Side-chain preferences of a minibinder against 4-carboxymuconolactone decarboxylase

The target is 4-carboxymuconolactone decarboxylase, a bacterial enzyme of aromatic compound breakdown. Its binding site comprises several helices, a connecting loop and the C-terminal tail, and faces a 63-residue minibinder of two helices. All structures and effects described here are computed, and none is measured.

Target sequence: MSNEKYEKGLQIRTQVLGEAYVNRSMQNADDFTKPLQDLVTEYCWGHVWGRDGLSLKERSMINLAMISALNRPHELKLHIRGALRNGLSREQIREILLQVGIYCGVPAAVDSFRLAREAFAEADAEPTR

Starting binder: NKLKEKMKELLYKMTDKARDEFEFQQYLYHDNGKGDPDDLEAASKNFVEVGAIVNYGLRKLDQ

Here is the predicted structure of the unmutated complex.
């Protein structure tokens, strides 16, 4: 029914993950992946991320912890970049990963610190201004 | 100074090219399911290395 949730979801997804990445994803989706991309845009981003109960920044904090604990290295790097765009500081990301170490195990935290350093290097590659 | 501005433009284009390749590999891996993680890693490293060179060049042009 409503294109409102899809449009809101696209806006939020773009805000968190970046316009260039989302545009490339939309332009290059094939018939096999398009239903998944539509589902993610409307329901993940539109219906859940768009709820007022937590801010986008707070949702990024929770998401980083879950992805770190689930051992998804490349997804973690993508979402650390998104968290920086969404207003988290590198210090706040460190605090999240420390908490992962306590509740999910030190090896997961060590791995996540390495991946965070890689994501920060990616962010640093952008020219200032 | 036209020369300085042209040099900055070329440096930005170097970053743009490396970023475009990195983001393409991210798309292939995260959204398309066809990406090779080794290619994504290589594109990330190249983007970081190009960025360091470009950022150094931009700082020198502003001194």
């Amino acid at each position: 029914m409503s294109n409102e949730k899809y449009e809101k979801g696209l806006q939020i997804r773009t805000q968190v993950l970046g316009e260039a990445y989302v545009n490339r994803s939309m332009q290059n989706a094939d018939d096999f992946t398009k239903p998944l991309q539509d589902l993610v845009t409307e329901y993940c981003w539109g219906h859940v991320w768009g709820r007022d109960g937590l801010s986008l920044k707070e949702r990024s904090m929770i998401n980083l912890a879950m992805i770190s604990a689930l051992n998804r290295p490349h997804e973690l790097k993508l979402h650390i970049r998104g968290a920086l765009r969404n207003g988290l500081s590198r210090e706040q990301i460190r605090e999240i990963l420390l908490q992962v170490g306590i509740y999910c195990g030190v090896p997961a935290a060590v791995d996540s610190f390495r991946l965070a350093r890689e994501a920060f290097a990616e962010a640093d590659a952008e020219p200032t201004r | 100074n036209k020369l300085k501005e042209k040099m900055k433009e070329l440096l930005y284009k170097m970053t743009d090219k490396a970023r475009d390749e990195f983001e393409f590999q991210q798309y292939l891996y995260h959204d398309n399911g066809k990406g090779d993680p080794d290619d994504l890693e290589a594109a990330s490293k190249n983007f970081v290395e190009v960025g360091a060179i470009v950022n150094y060049g931009l700082r020198k042009l502003d001194q």

Each mutant is made from, and compared with, the best design so far, called the parent. Mutations always refer to the binder.

Mutant D20F/D31Y/E41D/V48I shows a large predicted loss in affinity. In the parent, binder D31 forms a salt bridge with target R13 and hydrogen bonds with target Y21 and S25. A bulky, neutral tyrosine may disrupt this polar cluster, but the mutant cannot be placed reliably, so the cause is uncertain.

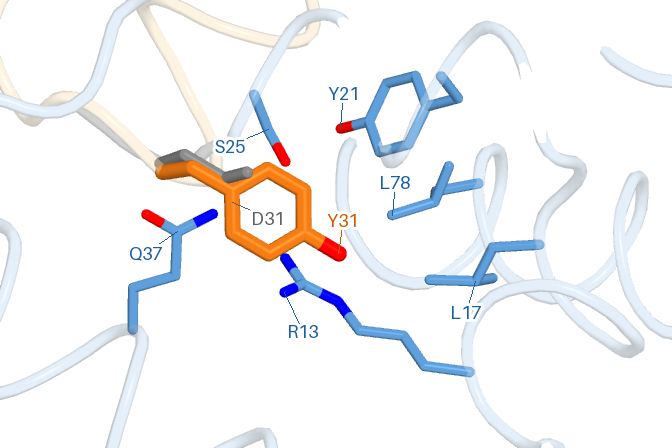
D31Y near target R13, Y21, S25 and Q37, with the old side chain gray, the new one orange and target residues blue. Each close-up shows one of several predicted models, with close polar atoms joined by dashes; the text counts only contacts that most of the models share.

Y12R/E23D/S44K/F47V is predicted to render the binder much less potent, again without a dependable model of the complex. The parent's Y12 rests on target P127, its F47 covers target E122, A125 and E126, and its S44 hydrogen-bonds to target E122. Removing both rings plausibly costs packing surface.

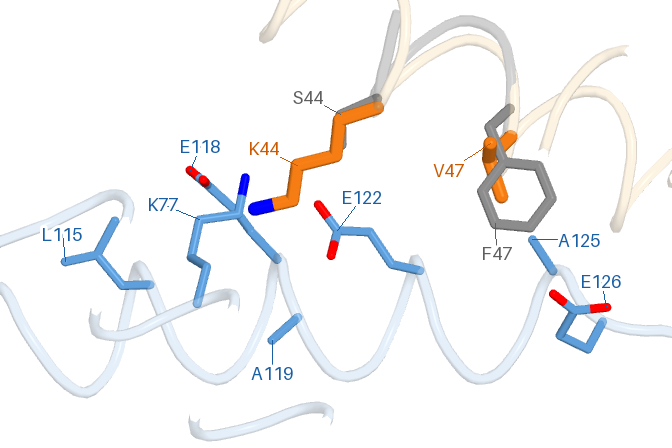
F47V and S44K, laid onto the parent's pose, near target K77, E122, A125 and E126.

Y27Q/L40I/L58M registers a predicted affinity gain and becomes the parent. In the first helix, glutamine 27 gives up the tyrosine's hydrogen bond to the target N28 backbone and lies against target Y21, R24 and S25. Nearby, binder N32 gains a bond to the target S25 backbone, so the slimmer residue may let the helix settle. Binder I40 still meets target H74, while M58 makes no lasting contact.

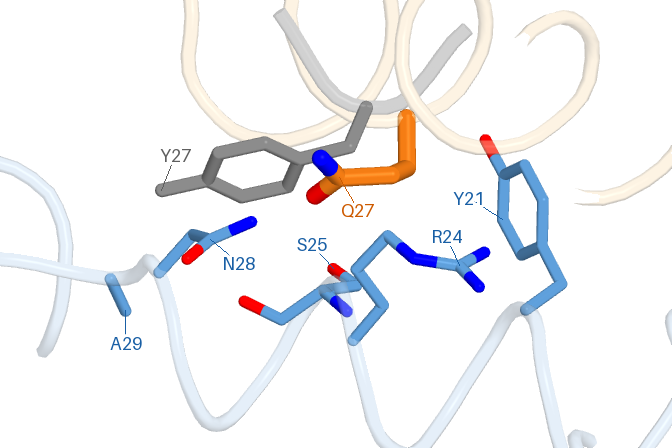
Y27Q beside target Y21, R24, S25 and N28.

For F24Y/Q26E/P37A/F47Y, the calculation gives a gain in affinity, and all four mutations are carried forward. Glutamate replaces a marginally engaged glutamine and pairs with target R81, while binder Y47 keeps the ring's packing on target E122 and A125 and adds a hydrogen bond to target E126. Either new bond could contribute. Positions 24 and 37 keep their respective target partners, R24 and H74.

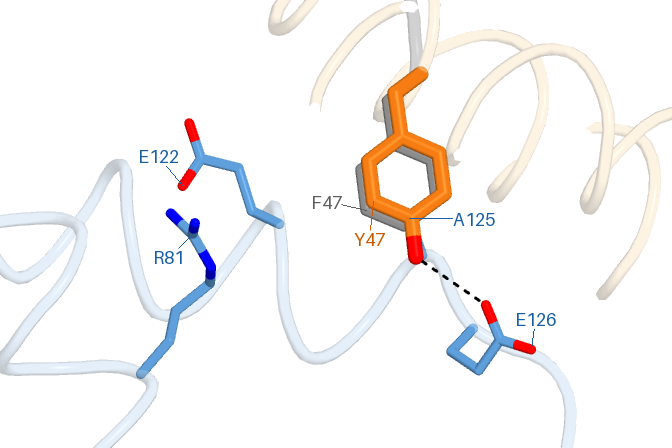
F47Y among target R81, E122, A125 and E126.

K34R/M58L makes the binder more potent in the model and is retained. In the binder's loop, arginine reproduces the lysine's bonds to target D30 and the target N28 backbone. The restored leucine in the second helix packs against target P127, which methionine did not hold. This nonpolar fit may help, although other contacts with the tail disappear.

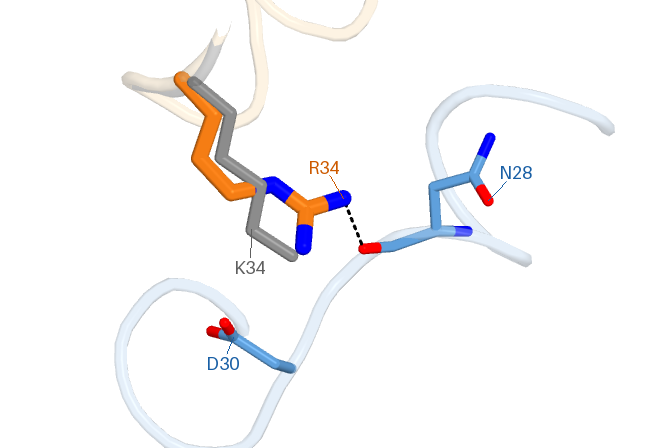
K34R beside target N28 and D30.

E23P/E26Q/R34F/A37L brings a large predicted affinity loss, with no trustworthy placement on the target. It removes the charges that pair binder E23, E26 and R34 with target R24, R81 and D30, respectively. Proline may also distort the first helix, since it cannot donate a backbone hydrogen bond.

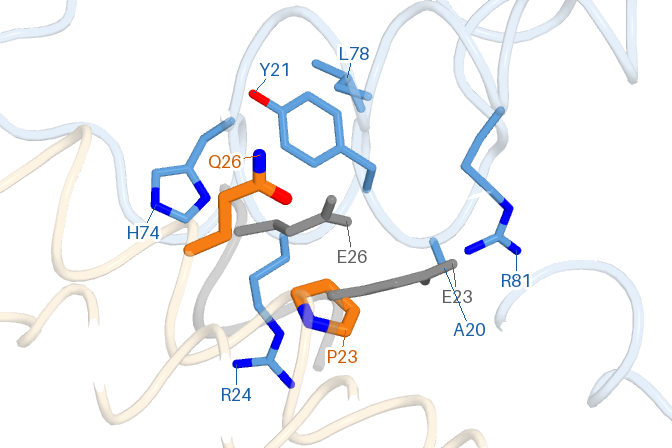
E26Q and E23P near target Y21, R24, L78 and R81.

Mutant H30V/I40L/E41D shows a large predicted gain in affinity and becomes the parent. All three positions border target H74. Valine trades the histidine's bond to that residue's backbone for packing against target H74 and E75, leucine preserves the contact at position 40, and the shorter acid still hydrogen-bonds to target H74. Smaller side chains may allow closer seating, as new backbone bonds from binder D20 to target R24 and binder N32 to target T33 suggest.

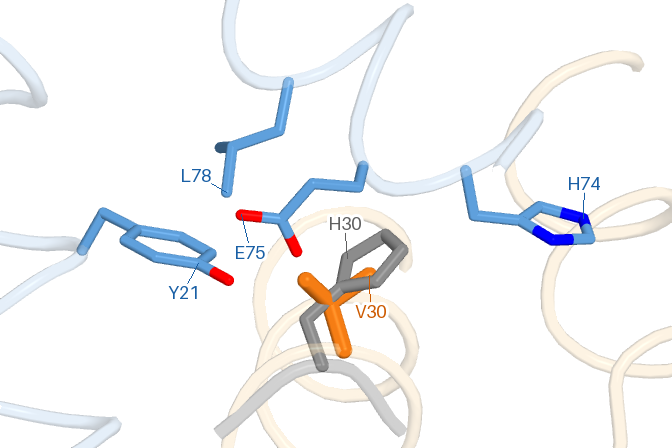
H30V among target Y21, H74, E75 and L78.

R19H/S44R/Y47N/V48H is expected to leave the binder far less potent. Binder positions 19 and 47 lose their salt bridge and hydrogen bond, respectively, to target E126. Arginine 44 pairs with target E122 but approaches the positive target residues K77 and R81, where serine bonded without adding charge. Both effects probably outweigh the extra reach of histidine 48 to target A125.

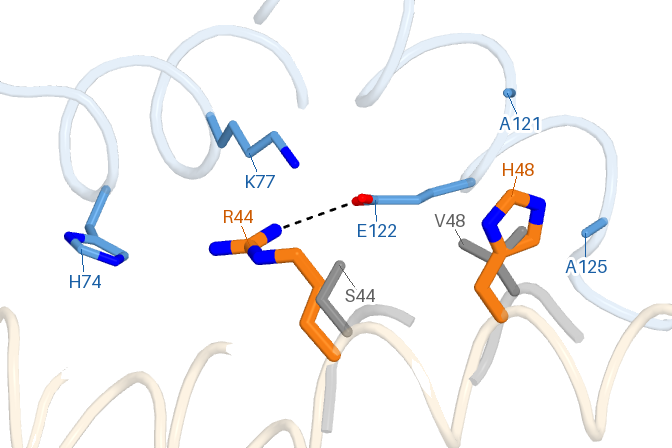
S44R and V48H near target K77, A121, E122 and A125.

Y24F/L28E/V30Y/N55Q registers a large computed affinity loss. Phenylalanine 24 no longer lies on target R24, and glutamate 28 merely grazes target N28. Tyrosine 30 bonds to target E75 and H79 but abandons valine's packing on target H74, while glutamine 55 adds contacts with the tail. Binder D20 loses its backbone bond to target R24, perhaps because the ring at position 30 displaces the helix.

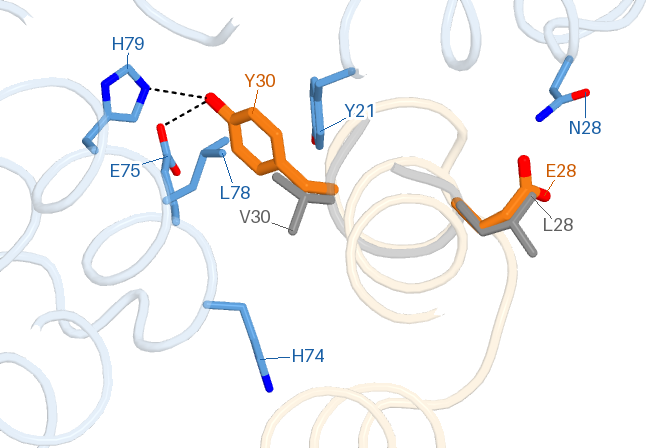
V30Y and L28E near target N28, H74, E75, L78 and H79.

For F22Y/E26Y/Y29F/R34Q, predicted affinity falls sharply. The new tyrosines hydrogen-bond to target E122 and the target H74 backbone, but give up the packing and salt bridge on target R81. Glutamine 34 loses the bond to target N28, whereas phenylalanine 29 stays on target H74. Binder D31 also parts from target R13, so the new bonds apparently fail to replace the lost charge pairs.

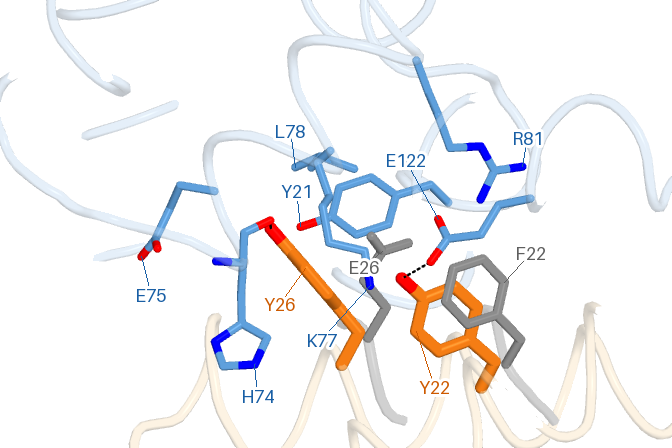
E26Y and F22Y among target Y21, H74, L78, R81 and E122.

D16L/E26D renders the binder less potent in the model. Leucine removes an acid lying close to target E126, but also its salt bridge with target R129. Aspartate 26 still pairs with target R81 yet no longer packs on target L78, suggesting that glutamate's length matters alongside its charge.

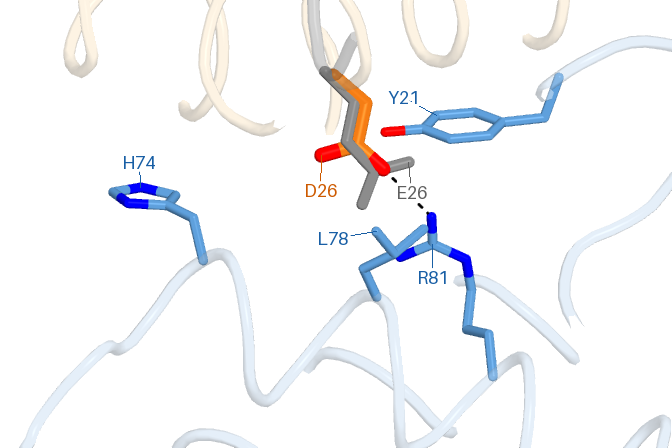
E26D near target Y21, L78 and R81.

R19I/F22M/E23L/N55Y brings a large predicted affinity loss and yields no reliable complex. In the parent, R19 pairs with target E126, F22 packs against target R81 and E122, E23 touches target Y21, and N55 bonds to the target D124 backbone. More hydrophobic replacements may suit this polar surface poorly.

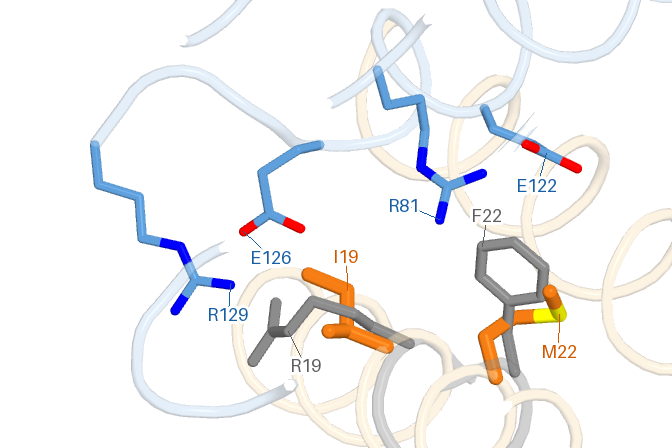
F22M and R19I, laid onto the parent's pose, near target R81, E122, E126 and R129.

Mutant R34S/L40A/V48L shows a predicted loss in affinity. Serine no longer reaches the target N28 backbone, and alanine retains little of leucine's contact with target H74. Leucine 48 meets target A121 and E122 as valine does, so the two truncations offer the more visible explanation.

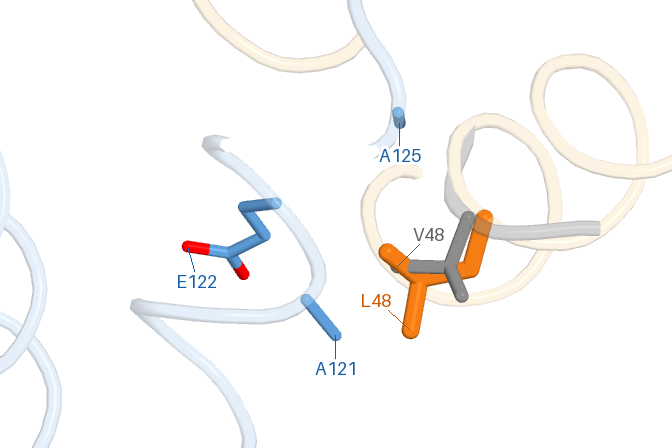
V48L against target A121, E122 and A125.

N32G/D41S/V48Q is predicted to make the binder much less potent. Glycine, which also tends to weaken helices, loses the asparagine's hydrogen bonds with target S25, T33 and Q37. Serine loses the aspartate's bond to target H74, and glutamine puts a polar group against target A121 and E122. The missing bonds are a likely cause.

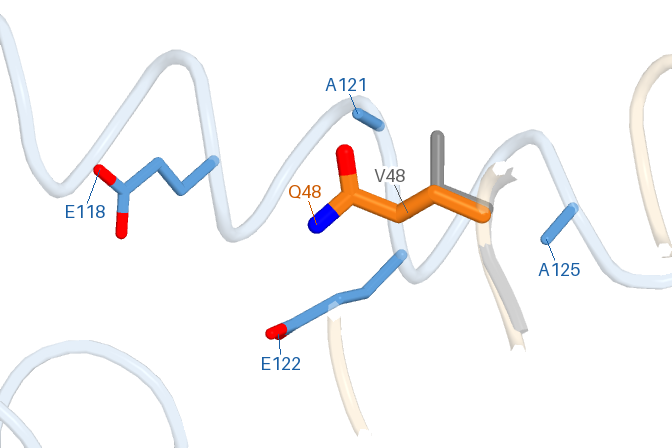
V48Q near target E118, A121, E122 and A125.

D16E/V48L registers a computed affinity loss. Despite keeping its charge, glutamate does not sustain the aspartate's salt bridge with target R129, which may explain the result. Leucine again keeps valine's partners, though a cost from its shape cannot be excluded.

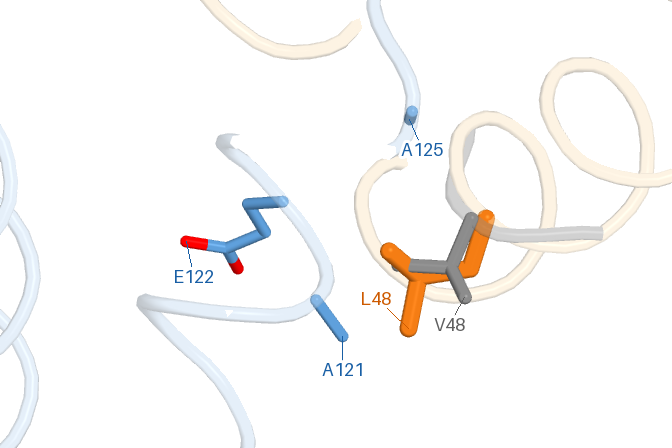
V48L beside target A121, E122 and A125.

For D20S/F22R/L40Y, the calculation gives a loss in affinity. Serine reduces the salt bridge with target R24 to a hydrogen bond. Arginine replaces a ring packed on target R81 and E122 with a positive charge near target R81. As tyrosine 40 maintains contact with target H74, poorer charge matching is the likelier explanation.

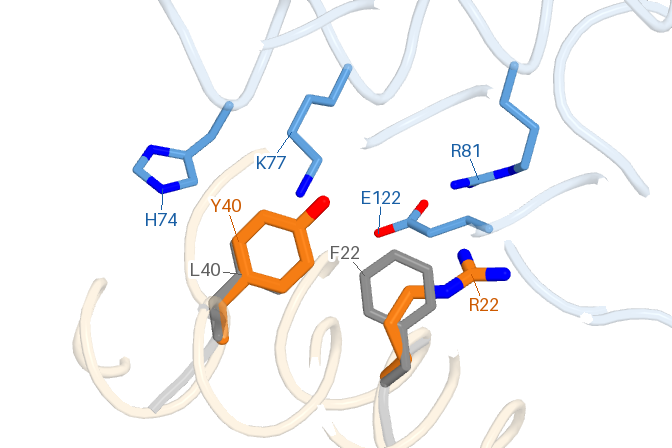
F22R and L40Y near target H74, K77, R81 and E122.

The best design is therefore the H30V/I40L/E41D mutant, which is predicted to bind far better than the start, through a confidently modelled interface. Its net mutations are F24Y/Q26E/Y27Q/H30V/K34R/P37A/E41D/F47Y.

Final binder: NKLKEKMKELLYKMTDKARDEFEYQEQLYVDNGRGDADDLDAASKNYVEVGAIVNYGLRKLDQ

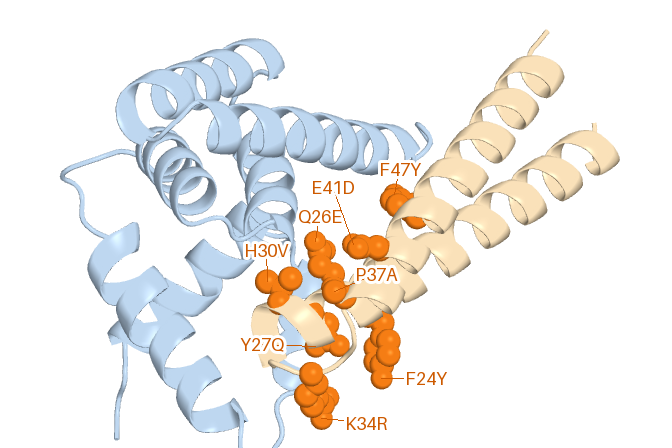
The final complex, with the target pale blue, the binder pale orange and side chains that differ from the start as orange spheres.

Because mutations are always combined, individual preferences remain inferences. The predictions favor acids facing the target's arginines: binder D16 at R129, D20 at R24, E26 at R81 and D31 at R13. They favor glutamine at binder position 27 and asparagine at 32 around target S25, and arginine at 34 reaching target N28. Around target H74, they favor a compact valine at position 30, leucine at 40 and a hydrogen-bonding aspartate at 41. Target A121, E122 and E126 are best met by binder F22, S44, Y47, V48 and R19, and target P127 by the packing of binder Y12 and L58.

The models disfavor neutralizing paired charges, changing the length of the acids at binder positions 16 and 26, and placing positive side chains near target K77 and R81. Proline or glycine in the first helix, and large rings at positions 26, 30 and 31, also accompany lower predicted affinity.